# A nanobody against a DUF3781 protein, residue by residue

## The target surface

The surface covered by this nanobody was largely helical, a mix of charged and hydrophobic side chains bordered by loops. It belonged to a DUF3781 domain-containing protein from Flavobacteriales.

The target sequence: MKNYKKELIDKIGYTELVYGRIKKKLTLDFTNDKIEELILAIISETDEHDFIKTGKNIYITDNIRNIRLTINSYTNRIITADKLNKIKNAKNKQIS

The starting nanobody, the binder: QVQLQESGGGLVQPGGSLRLSCTASESILAIRAVGWYRQISGKERELVARIGIGTGSTDYSDSVKGRFTITRDNTKNTVYLQMNSLKRGDTAVYYCNAELFRSRKLIDIWGQGTQVTVSS

Modelled complex:
Amino acid sequence: MKNYKKELIDKIGYTELVYGRIKKKLTLDFTNDKIEELILAIISETDEHDFIKTGKNIYITDNIRNIRLTINSYTNRIITADKLNKIKNAKNKQIS
Amino acid sequence: QVQLQESGGGLVQPGGSLRLSCTASESILAIRAVGWYRQISGKERELVARIGIGTGSTDYSDSVKGRFTITRDNTKNTVYLQMNSLKRGDTAVYYCNAELFRSRKLIDIWGQGTQVTVSS
Repeated sequence: MKNYKKELIDKIGYTELVYGRIKKKLTLDFTNDKIEELILAIISETDEHDFIKTGKNIYITDNIRNIRLTINSYTNRIITADKLNKIKNAKNKQIS
Repeated sequence: QVQLQESGGGLVQPGGSLRLSCTASESILAIRAVGWYRQISGKERELVARIGIGTGSTDYSDSVKGRFTITRDNTKNTVYLQMNSLKRGDTAVYYCNAELFRSRKLIDIWGQGTQVTVSS
């Protein structure tokens, strides 16, 4: 498939429950429209070569916003979004 | 609706410095890029400097490279333009611009502008 990023921007889908899940996981007081704007900003700004496909899922990581998106590659629906800080901090911690 | 408020403009002598601020009314996390454009009287707006919110990448017009620096502070929802070694040719109205998706299409949001005048 050529230019999957363009297809995602055009076709990414949201179930009703995913907005609440994303707001909770990212601790954002955003409207549903603002959530969609954020998701599209992250997808559009991430080099397609940096999309990670694992099984049916695509992971898109934005280190500056500290957000990772999880998208179903078969349906083009966003599954969730997660903060990266706790994951990054756990990997960098040293036992003293 | 996100709204942009510029500040920091004014009158300055050649060789002087000013710092412009652009503060968004909401979190800038959903914004792709924030930039400064300027409009010399009677001319079209032109890019001065732009920073990607998620990428951190900067872009400068050739006329300001080495003199102007764009930075962002996501916790304050603010983007700054540090303008050093100002020249009379930098006199213009400076506009903040935000690029974001609305209904799956990229759109621009503009501030009201702030005047920068470089004169002795």

Every structure and binding effect we will discuss was computed, and none was measured in a laboratory. Numbering runs sequentially along each chain and follows no antibody scheme.

The binder's three variable loops, CDR1, CDR2 and CDR3, met a target helix running through Lys34, Glu37 and Glu45. Around that helix lay the target's Ile9 to Ile12, Phe30 and Arg65. Each mutant carried a substitution in the binder and was compared with the parent sequence, meaning the best design up to that point.

## Positions across the three loops

Let us begin with Arg104Tyr, in CDR3. The arginine hydrogen-bonded to the backbone of the target's Ile9 and Ile12 and lay against Asp10 and Ile12. When the substitution was modeled, the complex was greatly destabilized. No reliable binding pose emerged. A rigid phenol probably could not replace the long, flexible arginine, whose tip can donate hydrogen bonds in several directions.

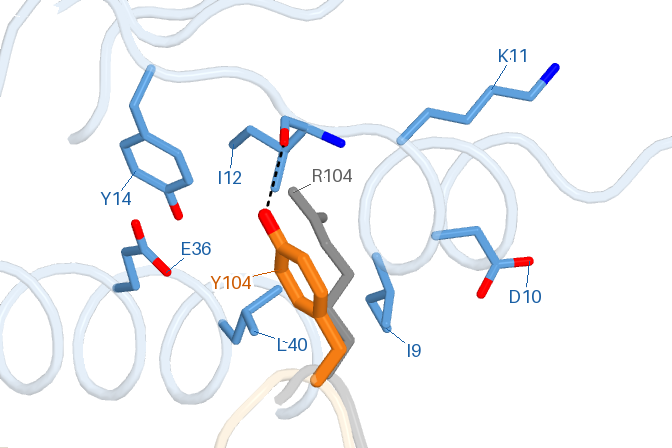
Arg104Tyr near the target's Ile9, Asp10 and Ile12, with the old side chain in gray, the new one in orange and target residues in blue. In every panel, a dashed line is a polar contact in that particular model; the discussion ignores those that don't recur across predictions.

Ser27Phe changed a small CDR1 residue that rested on the target's Phe30. The predicted consequence for complex formation was a large loss. The mutant could not be placed on the target with confidence. Pairing aromatic rings may sound attractive, but the serine was already in contact, and there may have been no room for a ring.

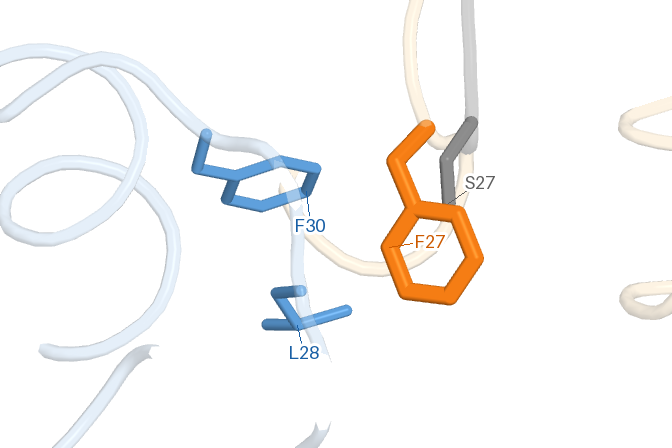
Ser27Phe beside the target's Leu28 and Phe30.

In CDR2, Thr55Asp replaced a threonine that leaned on the target's Glu45. Applied to this binder, it yielded a far looser binder in the prediction. There was no trustworthy pose to inspect, but a new carboxylate beside the glutamate would plausibly have been repelled.

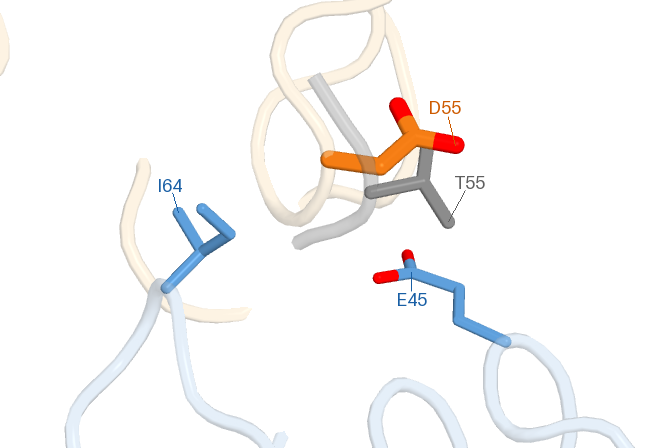
Thr55Asp with the target's Glu45 and Ile64.

Arg32Pro removed a CDR1 arginine that stretched over the target's Ala41, Ser44 and Glu45, hydrogen-bonding to the serine and forming a salt bridge with the glutamate. With this substitution, binding was predicted to be much poorer. The binding geometry became uncertain. Proline has neither the reach nor the charge for those contacts, and it may also have distorted the loop.

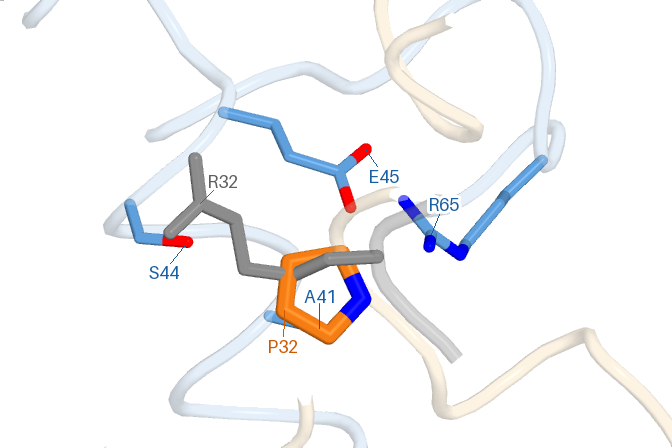
Arg32Pro facing the target's Ala41, Ser44, Glu45 and Arg65.

Ile53Gln altered a CDR2 residue that only grazed the target's Ile64 and Arg65. When the binder took it on, its predicted engagement with the target was impaired. The glutamine brushed the same residues and Glu45 as well, without gripping any. These faint contacts did not explain the loss, though the isoleucine may have supported the loop's shape.

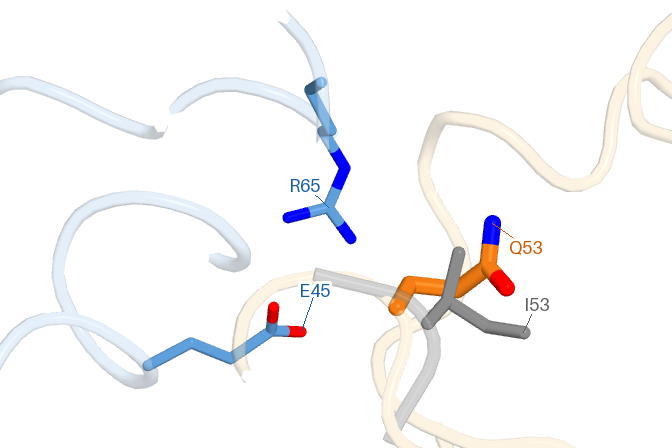
Ile53Gln near the target's Glu45 and Arg65.

Back in CDR1 came Ile31Phe, at a residue whose backbone hydrogen-bonded to the target's Arg65. When this was modeled, the complex was stabilized, and the mutant became the parent sequence. The backbone bond persisted, the ring found no target partner, and the binder's Glu26 now sat near the like-charged Glu37 of the target. None of that accounted for the gain. Perhaps the larger side chain braced CDR1 from within the nanobody.

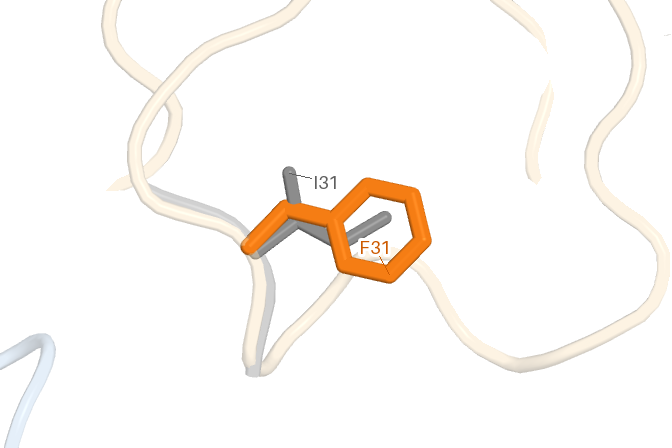
Ile31Phe, with no target residue close enough to be drawn.

## The target helix and its flanks

Leu100Lys concerned a CDR3 leucine that made only glancing contact with the target's Glu37. For complex formation, the computed result was a gain, so Lys100 joined Phe31 in the parent sequence. The lysine formed a salt bridge with Glu37, while the binder's Arg102 gave up its own bridge to that residue. The glutamate had exchanged partners, which suggests that position 100 was the better place from which to offer it a positive charge.

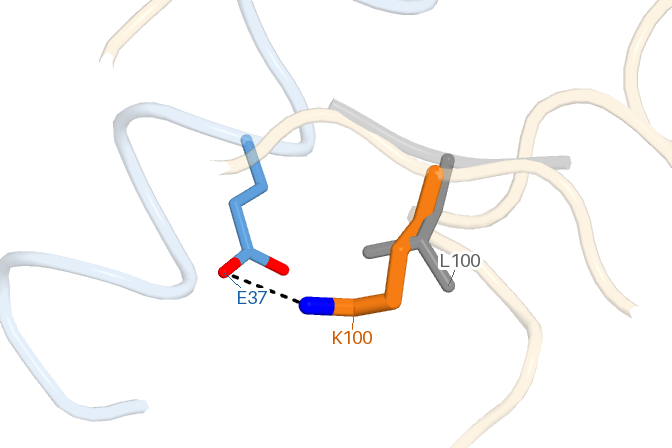
Leu100Lys opposite the target's Glu37.

Ser27Thr added a methyl group to the serine, which in this parent touched the target's Phe30 and made a backbone hydrogen bond with Lys34. It yielded a binder predicted to be looser than the parent. Threonine still touched Phe30, but the hydrogen bond disappeared. The binder's Leu29 also lost contact with the target's Leu28, as did the binder's Ala30 with Lys34. Together with the phenylalanine mutant, this suggested a tight spot where extra bulk displaced CDR1.

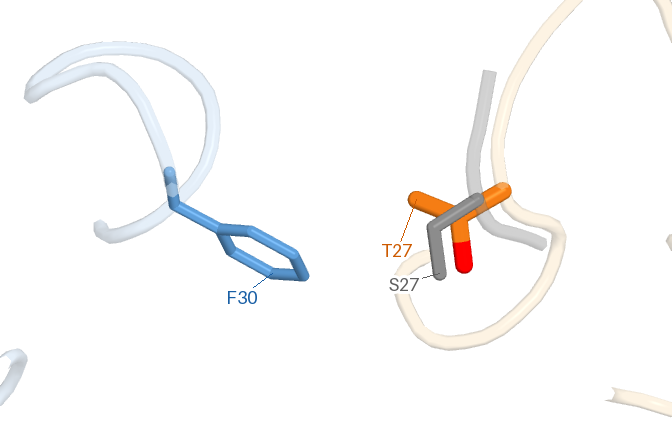
Ser27Thr against the target's Phe30.

Phe101Leu exchanged a CDR3 ring that sat on the target's Leu40, Ala41 and Ser44. Once the substitution was made, the expected binding was far poorer. No convincing arrangement of the complex was found. Being hydrophobic was apparently not enough, and the broad, flat ring probably covered this stretch of helix in a way leucine could not.

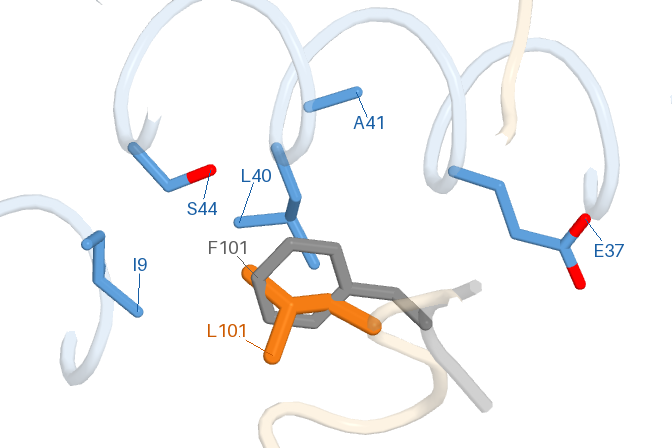
Phe101Leu over the target's Leu40, Ala41 and Ser44.

Arg104Lys returned us to the arginine that bonded to the backbone of the target's Ile9 and Ile12, and that here lay against Asp10, Ile12 and Leu40. With lysine in its place, the binder's modeled engagement was impaired. The lysine bonded to the backbone of Asp10 and Ile12 and kept the Leu40 contact, but lost the Ile9 bond and the packing on Asp10 and Ile12. Given the tyrosine result too, the site seemed to need the shape and hydrogen-bonding pattern of arginine's guanidinium group as well as its charge.

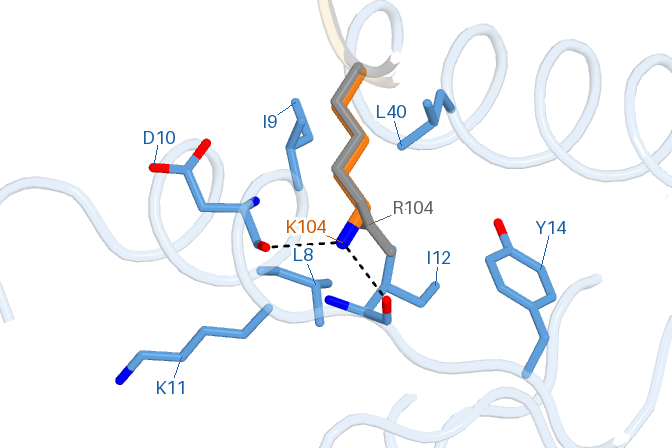
Arg104Lys among the target's Ile9, Asp10, Ile12 and Leu40.

Leu29Glu changed a CDR1 leucine that nestled against the target's Leu28, Phe30 and Arg65, with a backbone hydrogen bond to Arg65. In the model, the complex was strongly destabilized. Only the hydrogen bond survived, and the glutamate made no salt bridge with the arginine. The likely cost was lost hydrophobic packing, along with a charge placed in a greasy patch.

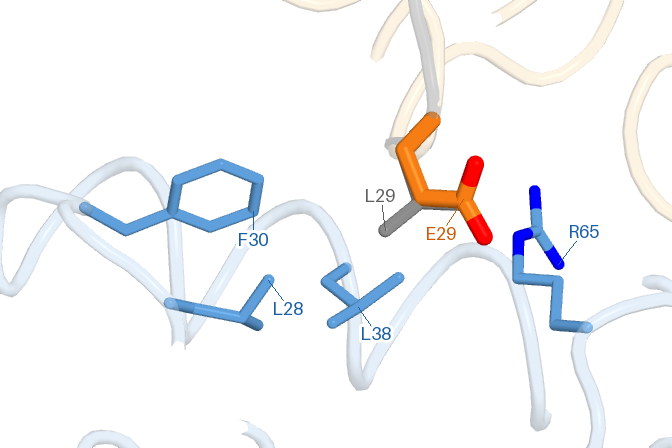
Leu29Glu with the target's Leu28, Phe30, Leu38 and Arg65.

Glu26Gly deleted a CDR1 side chain that packed against the target's Lys34 and formed a salt bridge with it, while also lying near the like-charged Glu37. The predicted effect on complex formation was a large loss. Glycine held no lasting contact with the target. The attraction to Lys34 had probably outweighed any repulsion from Glu37, and glycine may also have made the loop floppier.

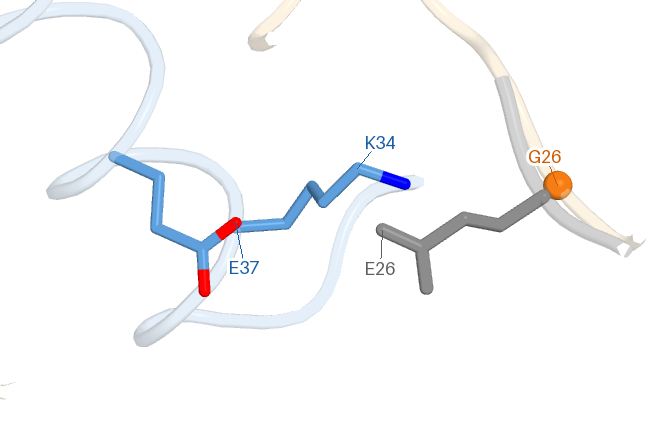
Glu26Gly near the target's Lys34 and Glu37.

Lys105Arg swapped one positive residue for another at a CDR3 position with no persistent target contact. Applied to the parent sequence, it gave a looser binder by prediction. The arginine did not settle on the target either, so the contacts offered no explanation.

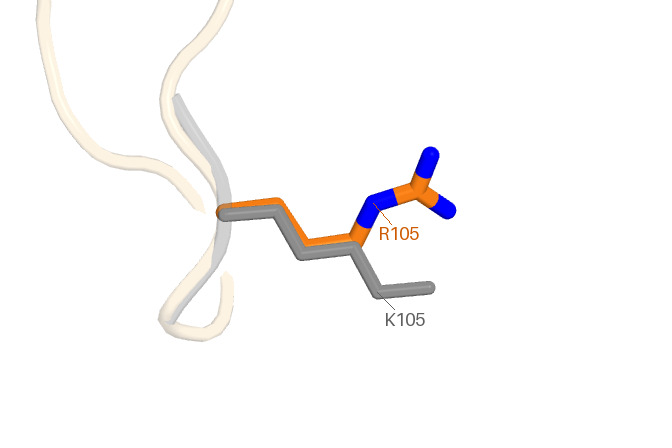
Lys105Arg, with no target residue near enough to appear.

## CDR2 and CDR3 around the helix

Gly54Arg put a long side chain on a CDR2 glycine that skimmed the target's Glu45, Asp62, Ile64 and Arg65. With it, binding was expected to be much poorer. The mutant had no dependable pose. Although the nearby acidic residues might have welcomed a positive charge, there was probably too little space for an arginine.

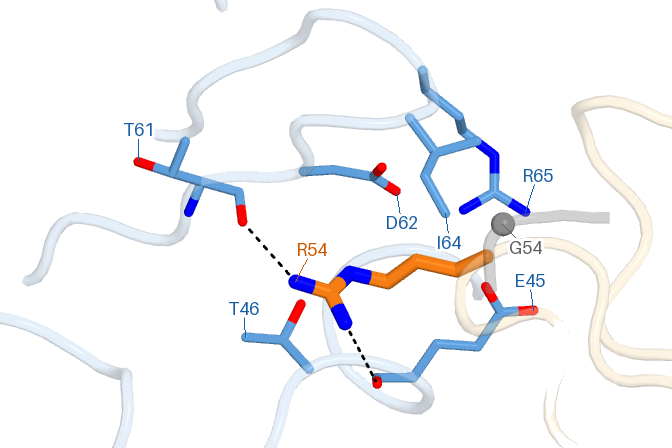
Gly54Arg amid the target's Glu45, Asp62, Ile64 and Arg65.

Gly54Ser placed a far smaller side chain at that same glycine, beside the same target residues. When the binder took it on, predicted engagement was severely impaired. Again the pose was unresolved. Since small and large replacements both failed, the position may have had no room for a side chain, or the loop may have needed backbone angles that only glycine adopts easily.

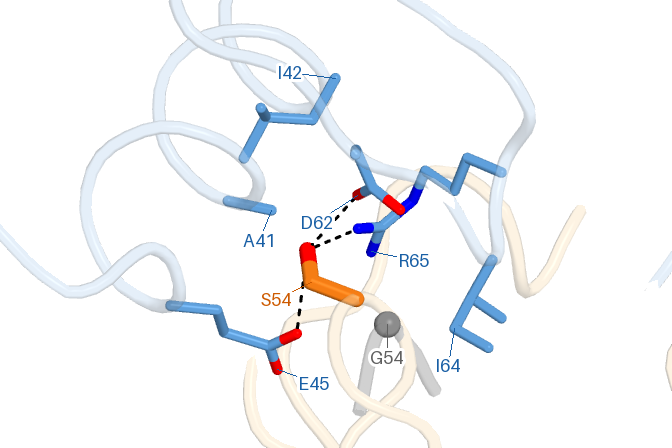
Gly54Ser near the target's Glu45, Asp62, Ile64 and Arg65.

Phe101Pro revisited the CDR3 ring lying on the target's Leu40, Ala41 and Ser44. When it was modeled, the complex was greatly destabilized. As with leucine, the binder could not be positioned reliably. Both results fitted a need for a large aromatic surface, and proline may additionally have bent the loop.

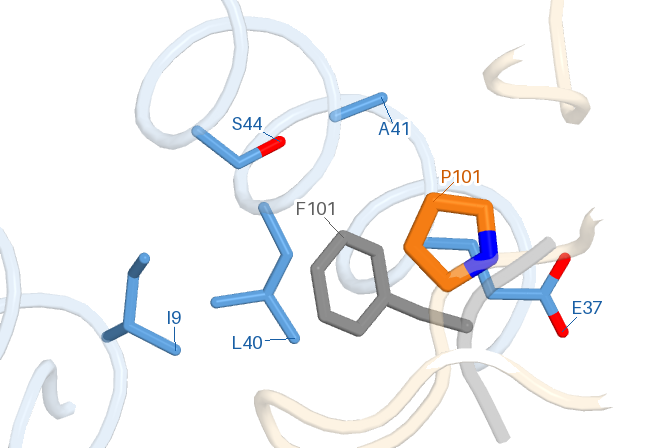
Phe101Pro laid onto the earlier design's pose, with the target's Leu40, Ala41 and Ser44.

Lys100Ile replaced the CDR3 lysine that formed a salt bridge with the target's Glu37. The computed consequence for the complex was a large loss. Isoleucine made no stable target contact. The binder's Arg102 resumed its bridge with Glu37, while its Arg32 lost the bridge with the target's Glu45. Lysine had now outperformed both leucine and isoleucine, supporting the idea that charge mattered here and that Arg102 was an inadequate stand-in.

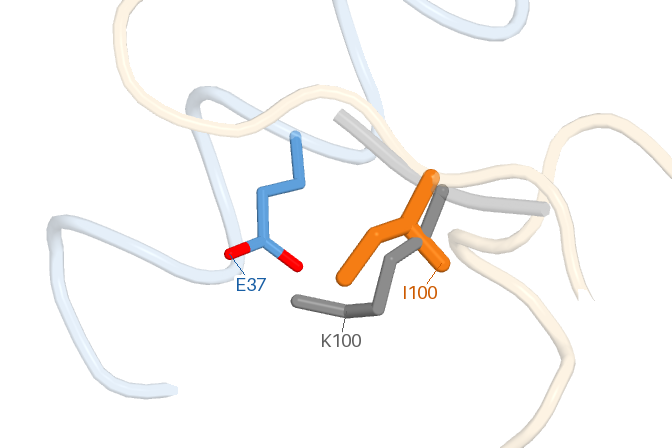
Lys100Ile opposite the target's Glu37.

Ser57Pro changed a CDR2 serine that had no regular contact with the target. It yielded a binder predicted to be tighter, and was carried into the parent sequence. The proline also stayed off the target, but the binder's nearby Thr55 gained a backbone hydrogen bond with the target's Glu45 and packing against Asp62 and Ile64. Proline restricts the backbone, so it may have held CDR2 in a shape that presented Thr55 better.

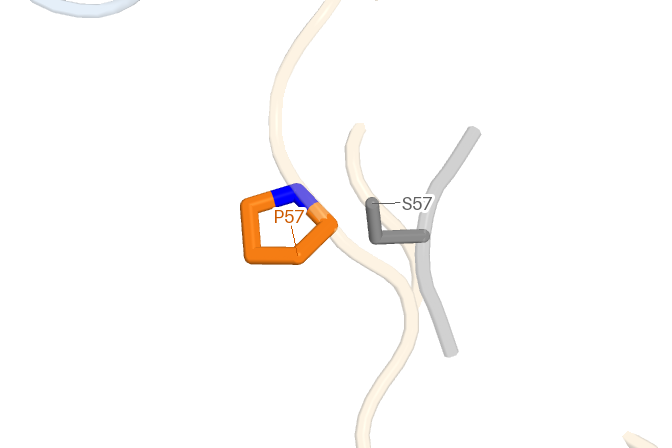
Ser57Pro, with no target residue within drawing range.

## The interface as a whole

The best design overall carried Ile31Phe/Ser57Pro/Leu100Lys. It was predicted to bind far better than the starting nanobody, and its interface was modeled with confidence.

Its sequence: QVQLQESGGGLVQPGGSLRLSCTASESILAFRAVGWYRQISGKERELVARIGIGTGPTDYSDSVKGRFTITRDNTKNTVYLQMNSLKRGDTAVYYCNAEKFRSRKLIDIWGQGTQVTVSS

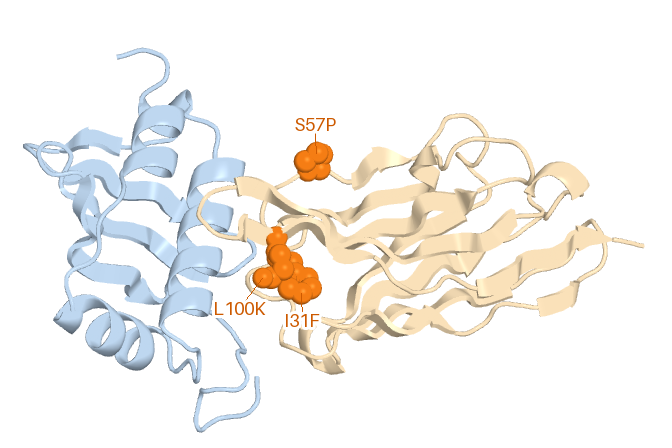
The final complex, with the target in pale blue, the binder in pale orange and the side chains that differ from the start as orange spheres.

So what did this target want? Along its helix, the predictions favored an acidic binder residue at 26 for Lys34, a lysine at 100 for Glu37, and a phenylalanine at 101 over Leu40, Ala41 and Ser44. They also favored keeping the binder's Arg32, which in the final model still packed along the helix and hydrogen-bonded to Ser44, though without its salt bridge to Glu45.

On the flanks, they favored the binder's Arg104 against the target backbone at Ile9 and Ile12, a hydrophobic leucine at 29 against the target's Leu28, Phe30 and Arg65, and a neutral threonine at 55 beside the target's Glu45. The binder's Phe31 and Pro57 appeared to help indirectly, perhaps by shaping their loops.

The predictions argued against added bulk at the binder's Ser27 or Gly54, negative charge at 29 or 55, proline at 32 or 101, and a hydrophobic residue at 100. They also counseled caution with seemingly mild exchanges, since Ser27Thr, Phe101Leu, Arg104Lys and Lys105Arg all weakened the computed binding.